# A minibinder against a DUF3168 domain-containing protein

The binder covers a surface of this DUF3168 domain-containing protein formed by a helix near the amino terminus, a short stretch of strand and neighboring loops. Aromatic and aliphatic side chains lie there among charged and polar groups.

Target sequence: MWVTAEPLLYYKVINNLVQNPITDRLVGGRVFDCVQKDVAYPYIVVGESNVTESERSPGMRETIGITFHVYSQYENGAEARELLKYLNYACRQHLEFRDYEIDWIKKDNSQVFTDIDQFTKHGVLRLLYRVRHKTLQEGV

Starting binder, 65 residues: RRERRQYSRRKEELLEEAADEMMRAGSGQEVFRIAQRYARRLQREFPGMSYGEAFADMDDYLEDR

A model of the two together, with the target as the first chain:
Amino acid sequence: MWVTAEPLLYYKVINNLVQNPITDRLVGGRVFDCVQKDVAYPYIVVGESNVTESERSPGMRETIGITFHVYSQYENGAEARELLKYLNYACRQHLEFRDYEIDWIKKDNSQVFTDIDQFTKHGVLRLLYRVRHKTLQEGV
Amino acid sequence: RRERRQYSRRKEELLEEAADEMMRAGSGQEVFRIAQRYARRLQREFPGMSYGEAFADMDDYLEDR
């Protein structure tokens, strides 16, 4: 049983992403929880998340941030940018829950860097999900 | 409901184990780690299953509980 919406949201985002055939076409299904060794490029990492509760509505509303990473060895940043655009769209779709309502989703930031090895392009996308816990109020 | 109760006994055992572990996880990252581990086990035991299909089966199983 999950106390916050974060585990369910995270799981659903991952599940939708892994099941999406476009993910398979773009990265061959290479979606992981951490940076990989000896894996083909490109690939996606779904990384750290965080939860911030509203002070005015503790336990009723959460803002959940999820950070996505892409790794590419294309000659420039174009592939990484394409992957970030895809993630920005795909990670907002099909998010319906019995016990939670998503009020809004927004991009917090996105960037592409060349990693310290000077060959790997590293893209970072952070999405924020505002989630309200459904409450049966009419019983009162 | 689509594919409810279409699993072999062994597949159902793995899906139940995965669901039990995921429900005890304290974060989405931990849930994802568990799901990945079980997806690979499912692929190993059921040749021809894709990574995405394993995740779909776990998702369907969890929703049916």

Every structure and binding outcome here is a computer prediction, and none is a measurement.

At the start, the binder's first helix meets target Met1, Trp2 and Tyr11. Its second reaches target Tyr10, the strand around Gly47 and the loop ending at Asp33, while its third follows the target helix from Tyr11 to Gln19. Each candidate is made from the best design so far, called the working design, and compared with it.

## Asparagine in place of Gln29, methionine in place of Phe32

Together these changes are predicted to be unfavorable for binding. Binder Gln29 hydrogen-bonds to the backbone of target Gly47, and binder Phe32 nestles among target Tyr10, Ile14 and the Val31–Asp33 loop. A shorter amide and a flexible thioether may fit less well, but the candidate cannot be placed reliably and is set aside.

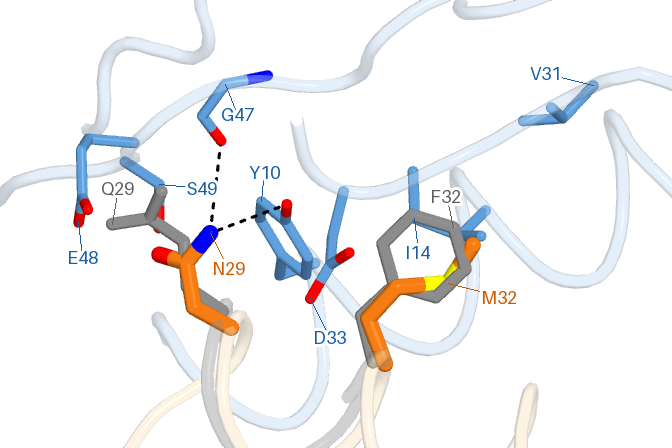
Binder Asn29 and Met32 (orange) replace glutamine and phenylalanine (gray) near target Tyr10, Ile14 and Gly47 (blue). Dashes in these pictures mark polar contacts in a single prediction; the text counts only contacts that most of the models share.

## Arginine in place of Glu63

This change is computed to be binding-neutral. Binder Glu63 has no stable partner, whereas arginine brings positive charge near target Lys12. Flexible side chains may soften that repulsion. Glutamate stays.

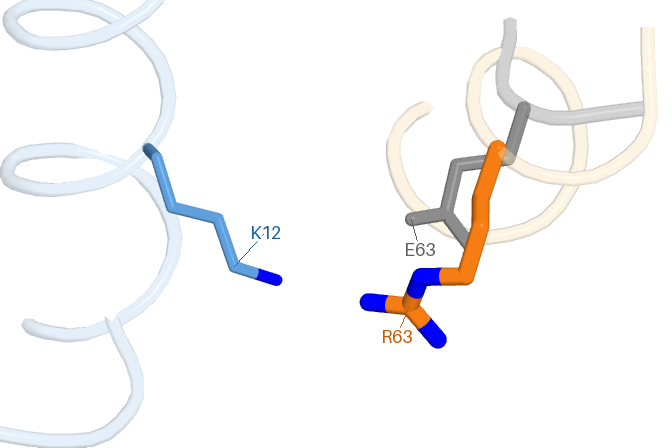
Arginine replaces binder Glu63 near target Lys12.

## Alanine in place of Gly52

If alanine is put here, binding is expected to go up. Binder Gly52 only grazes target Val18 and Gln19, while alanine rests against Val18. The added methyl group plausibly supplies nonpolar contact and steadies the third helix, since alanine favors helices more than glycine does. Ala52 joins the working design.

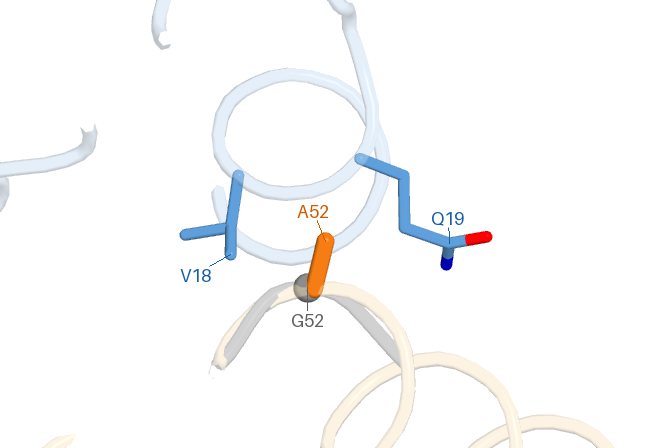
Alanine replaces binder Gly52 beside target Val18 and Gln19.

## Asparagine in place of Gly28, glycine in place of Ala52

The predicted affinity conferred by this pair falls far below that of the working design, and neither change is kept. Binder Gly28 makes a backbone hydrogen bond to target Glu6, an approach that may leave little room for a side chain. The helpful Ala52 is also gone, and no dependable pose shows what each change does.

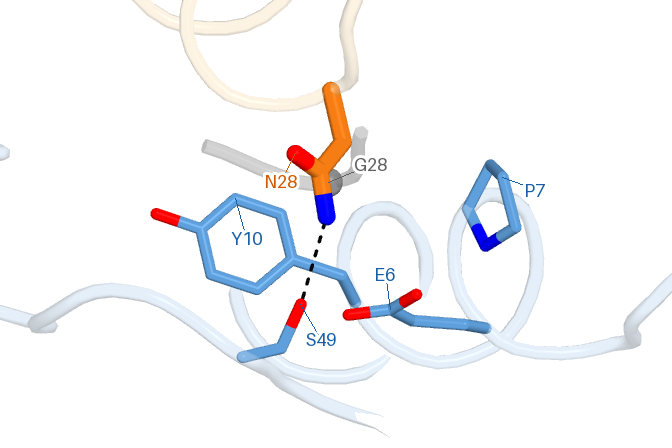
Asparagine replaces binder Gly28 near target Glu6, Pro7 and Tyr10.

## Leucine in place of Met58

Leucine is modelled as unfavorable for binding. Both side chains merely brush target Tyr11, so the contacts do not explain the decline. The binder keeps Met58.

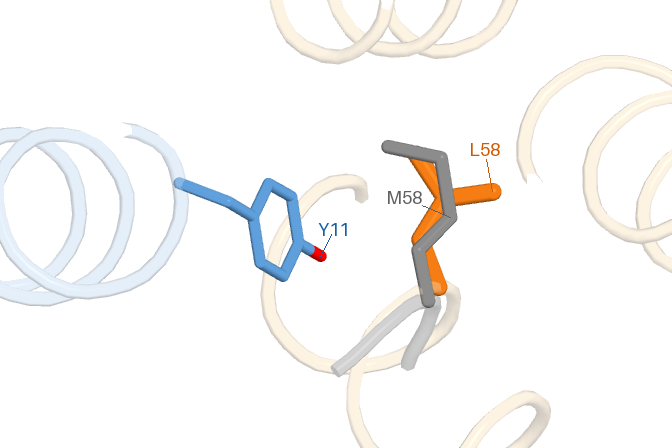
Leucine replaces binder Met58 beside target Tyr11.

## Aspartate in place of Gln36, glycine in place of Ala52

This pair is a large predicted loss for binding. Binder Gln36 lies against target Phe32 and Asp33 and hydrogen-bonds to the latter. Aspartate holds no lasting contact, perhaps because it is shorter and repelled by the target's carboxylate. Glycine also gives up the packing against target Val18, so both may contribute. Neither is kept.

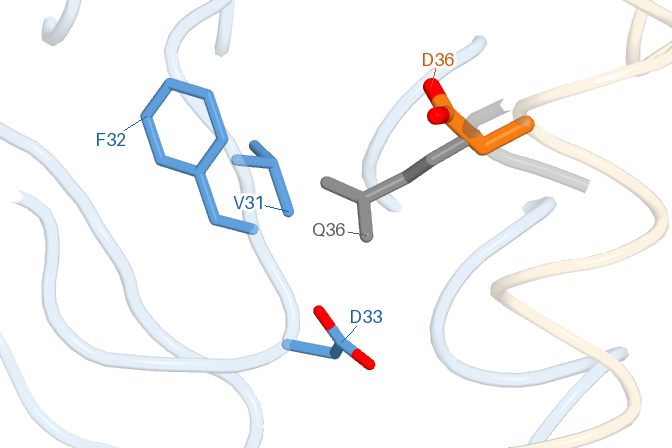
Aspartate replaces binder Gln36 near target Val31, Phe32 and Asp33.

## Valine in place of Gly28, methionine in place of Phe55

If both changes are applied, predicted binding drops sharply. Branched valine may crowd the backbone bond to target Glu6, while methionine removes a ring that rests on target Asn15 and Val18. The candidate's placement is too uncertain to check either idea, and it is dropped.

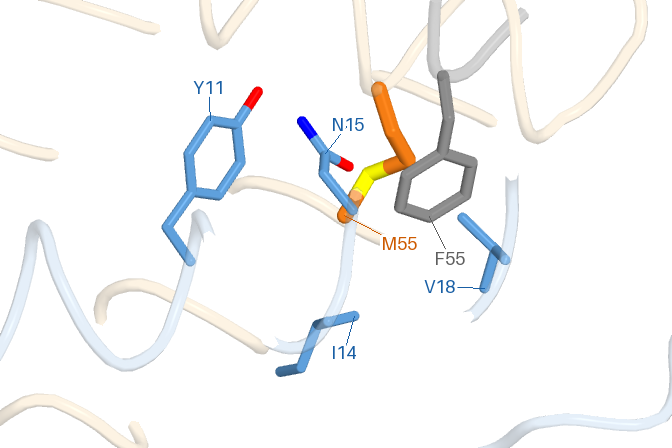
Methionine replaces binder Phe55 near target Tyr11, Ile14, Asn15 and Val18.

## Threonine in place of Ser27

The computed affinity with threonine about equals that of the working design. Either residue, in the loop before the binder's second helix, only skims target Glu6 and Pro7, so the extra methyl group apparently finds little to engage. Serine stays.

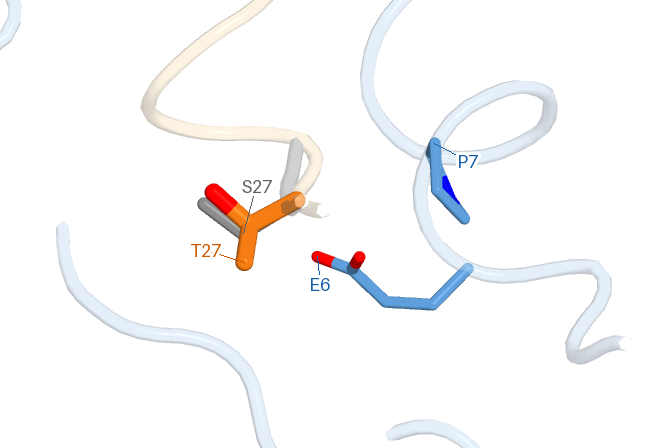
Threonine replaces binder Ser27 near target Glu6 and Pro7.

## Methionine in place of both Arg33 and Gln36

The two methionines are predicted to be unfavorable for binding. Binder position 33 makes only marginal contact with target Asp33 before and after. Binder Met36 still lies against target Phe32 and Asp33 but loses glutamine's hydrogen bond. This suggests that the acidic site prefers polar neighbors, though neither change is isolated. Both are discarded.

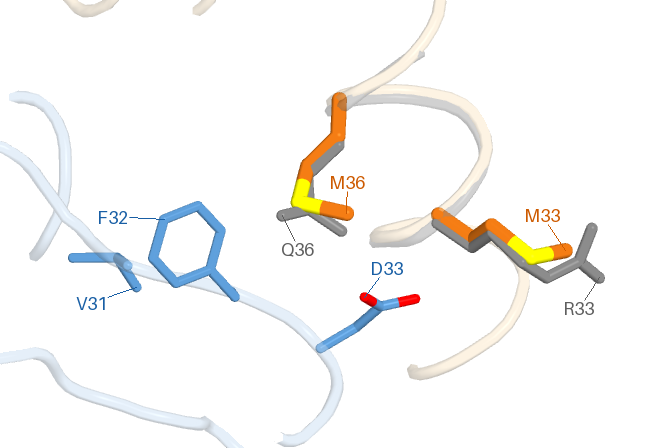
Methionines replace binder Arg33 and Gln36 near target Phe32 and Asp33.

## Isoleucine in place of Val31, tyrosine in place of Phe32

These conservative changes are a large computed loss for binding. Binder Ile31 keeps target Tyr11 and adds Pro7, while binder Tyr32 hydrogen-bonds to the backbone of target Val31 but leaves Val46. Meanwhile, binder Gln29 and Gln36 lose their hydrogen bonds to target Gly47 and Asp33. The added bulk seems to buy new contacts at its neighbors' expense, and the pair is dropped.

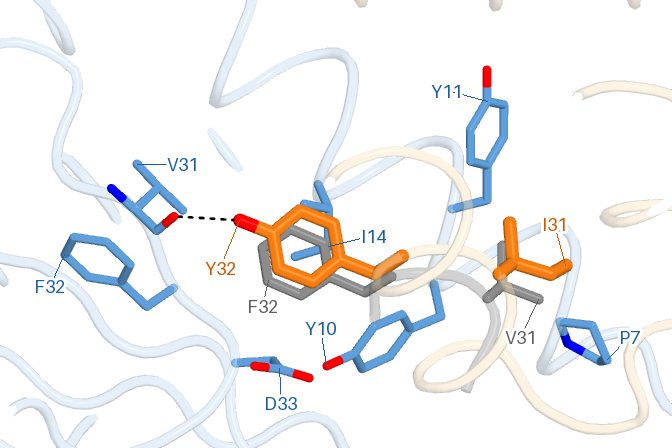
Isoleucine and tyrosine replace binder Val31 and Phe32 near target Pro7, Tyr10, Tyr11 and Val31.

## Tyrosine in place of Gln29, tryptophan in place of Gln36

If these aromatic residues are introduced, binding is expected to fall steeply. The binder's glutamines hydrogen-bond to target Gly47 and Asp33, and large rings may be unable to reproduce that geometry. No trustworthy pose emerges, and both glutamines remain.

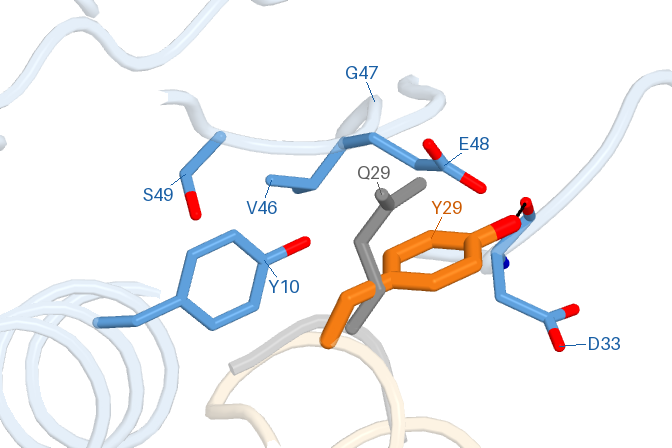
Tyrosine replaces binder Gln29 near target Tyr10, Gly47 and Glu48.

## Arginine in place of Phe32, proline in place of Asp59

The modelled affinity of this candidate trails far behind that of the working design, which stands. Arginine brings charge to the largely nonpolar site by target Tyr10 and Ile14. Proline removes a salt bridge to target Lys12 and may distort the binder's third helix. Either could be responsible, and the bound arrangement is unresolved.

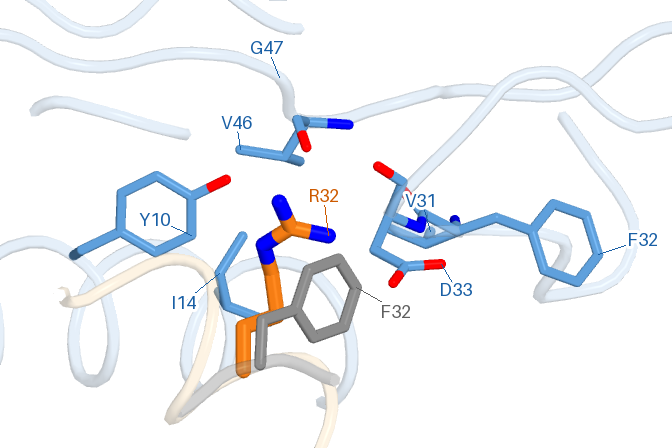
Arginine replaces binder Phe32 near target Tyr10 and Ile14, with the candidate laid onto the earlier design's pose.

## Threonine in place of Ser27, alanine in place of Tyr61

This combination is predicted to be favorable for binding. Binder Thr27 only skims target Glu6 and Pro7, and position 61 has no stable target contact before or after. Elsewhere, binder Ala35 gains packing against target Tyr11, and binder Ala52 and Phe55 gain backbone hydrogen bonds with target Gln19 and Tyr11, respectively. Binder Ala52 and Ala56 lose their packing against target Val18 and Gln19.

Threonine alone is neutral, so Ala61 or the combination may let the helices settle differently. Both changes are carried forward.

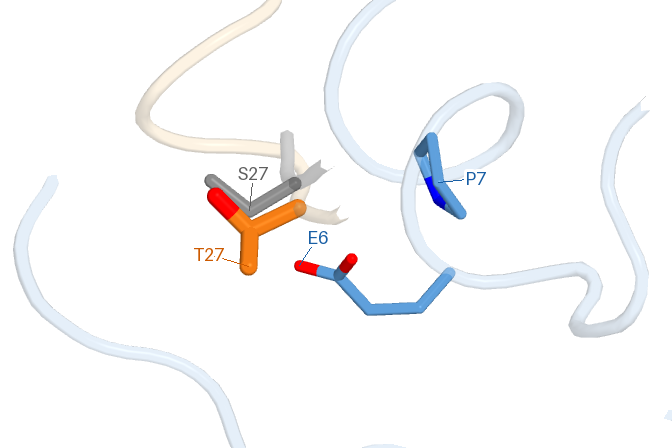
Threonine replaces binder Ser27 beside target Glu6 and Pro7.

## Lysine in place of Arg33, leucine in place of Asp59

The pair is a computed gain for binding. Binder Lys33 preserves the salt bridge that arginine makes with target Asp33 in the working design. Binder Leu59 gives up a salt bridge to target Lys12 and contact with Asn15, but still lies against Tyr11 and Lys12. Leucine may suit the tyrosine ring and the lysine's hydrocarbon stem better than a carboxylate, which is costly to strip of water. Both changes enter the working design.

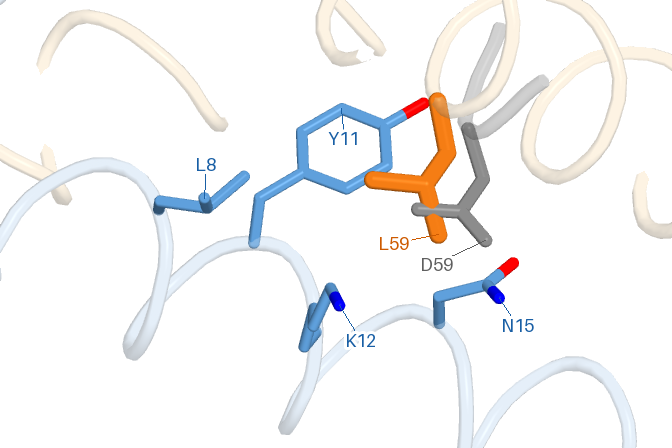
Leucine replaces binder Asp59 among target Leu8, Tyr11, Lys12 and Asn15.

## Arginine in place of Ala35, methionine in place of Phe55

If both are applied, modelled binding goes down greatly. Binder Ala35 and Phe55 each touch target Tyr11, and the phenylalanine also reaches target Ile14. A long, charged arginine may not fit where alanine sits, but without a reliable pose methionine's share is unknown. Neither is adopted.

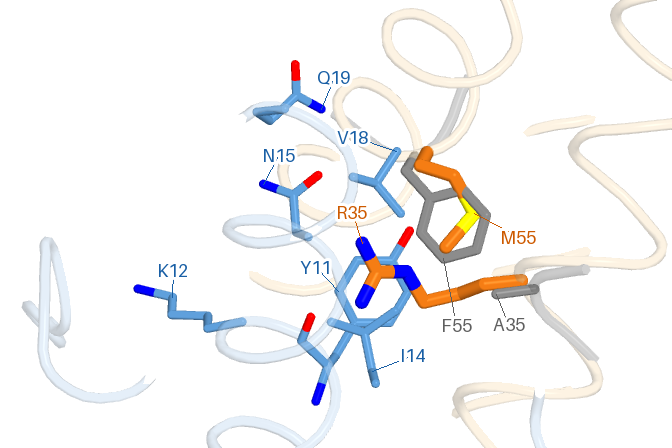
Arginine and methionine replace binder Ala35 and Phe55 near target Tyr11 and Ile14, with the candidate overlaid on the earlier design's pose.

## Glutamate in place of Arg65

The predicted affinity with glutamate roughly matches that of the working design. The binder's terminal arginine only grazes target Met1 and Arg98, and glutamate finds no regular partner, so charge here appears to matter little. Arg65 stays.

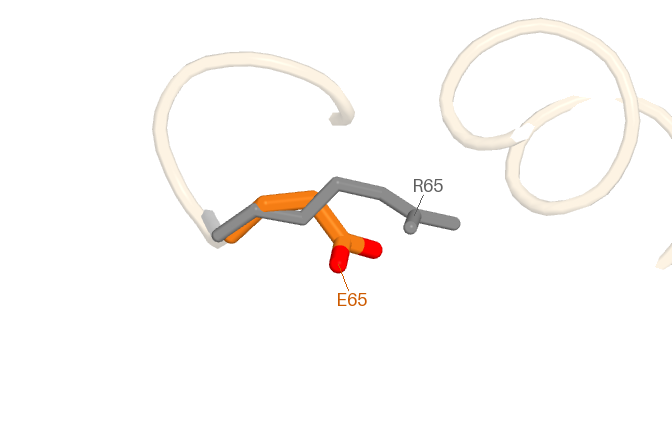
Glutamate replaces binder Arg65, with no target residue close enough to be drawn.

## Leucine in place of Ala56

Leucine is computed to be strongly unfavorable for binding. Like alanine, it hardly meets target Asn15 and Gln19. Binder Phe32 and Phe55 gain contact with target Val46 and Val18, while binder Leu62 loses target Tyr11. The larger side chain may shift the binder's seating, although these contacts do not account for so large a decline. Ala56 is retained.

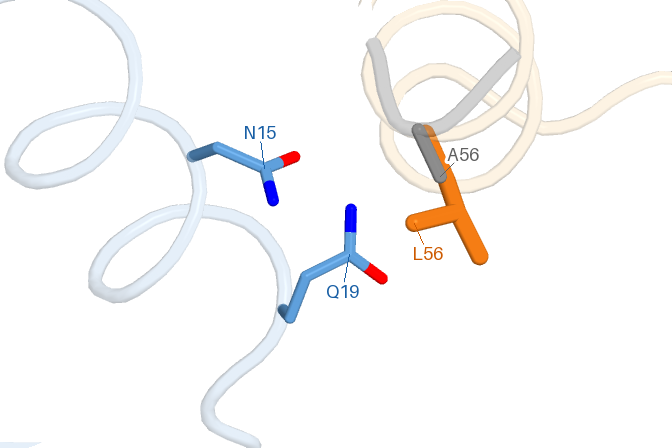
Leucine replaces binder Ala56 near target Asn15 and Gln19.

## Arginine in place of Lys33

This reversal is predicted to be binding-neutral. Either basic residue forms the salt bridge with target Asp33. Because the candidate keeps binder Leu59, it points to that leucine as the source of the earlier paired gain. Lys33 stays in the working design.

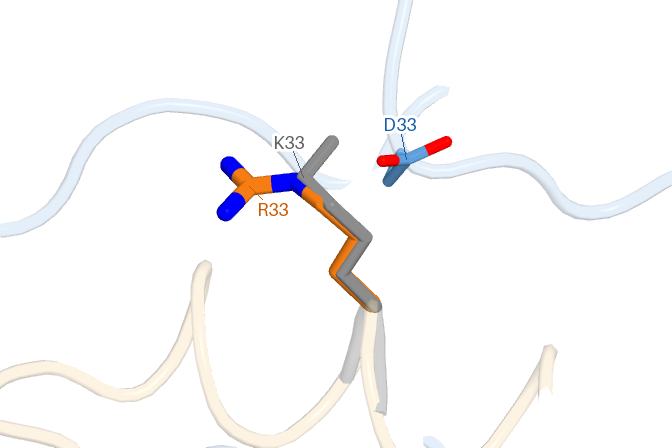
Arginine replaces binder Lys33 beside target Asp33.

## Glutamine in place of Phe55

If glutamine is put here, binding is expected to stay about flat. It loses the ring's contact with target Ile14 but remains against Tyr11, adding a hydrogen bond to that residue and a backbone hydrogen bond with target Asn15. These polar gains may offset the losses, which include the backbone bond between binder Met22 and target Trp2. An aromatic ring thus seems dispensable here, though Phe55 is kept.

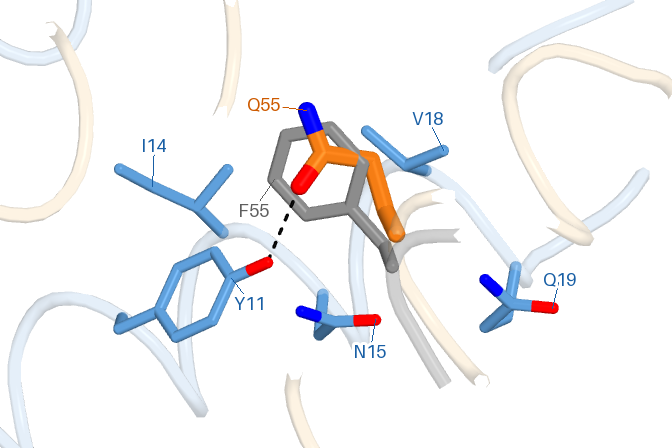
Glutamine replaces binder Phe55 near target Tyr11, Ile14 and Asn15.

## The final design and what the target wants

The best design carries Thr27, Lys33, Ala52, Leu59 and Ala61, and its predicted binding is far better than that of the starting binder.

Final sequence: RRERRQYSRRKEELLEEAADEMMRAGTGQEVFKIAQRYARRLQREFPGMSYAEAFADMLDALEDR

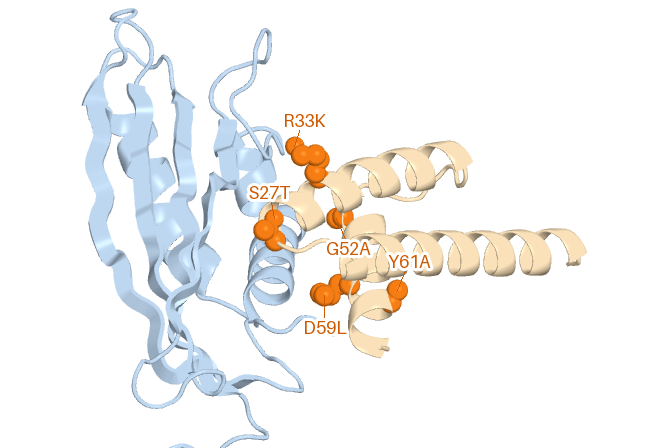
The final complex shows the target in pale blue and the binder in pale orange, with side chains that differ from the start as orange spheres.

In this confidently modelled interface, binder Met22, Val31, Ala35, Phe55, Leu59 and Leu62 gather around target Tyr11. The predictions favor mostly nonpolar side chains there, notably leucine over aspartate at binder position 59, although position 55 accepts a hydrogen-bonding glutamine. They also favor keeping binder Phe32 against target Tyr10 and Ile14.

Polar contacts border this core. Binder Met22, Met23 and Ala25 make backbone hydrogen bonds with target Trp2, and binder Glu63 pairs with target Lys12, though that charge showed little effect when reversed earlier. The favored designs keep binder Gly28 by target Glu6, Gln29 by target Gly47, and lysine or arginine opposite target Asp33. They also keep binder Gln36, although it is not among the final contacts.

Along the binder's third helix, the predictions favor alanine over glycine at position 52 and disfavor leucine at 56 and 58. On the weaker evidence of paired changes, they also argue against added bulk at binder positions 28, 29, 32 and 35, an acid at 36, and proline within the helix.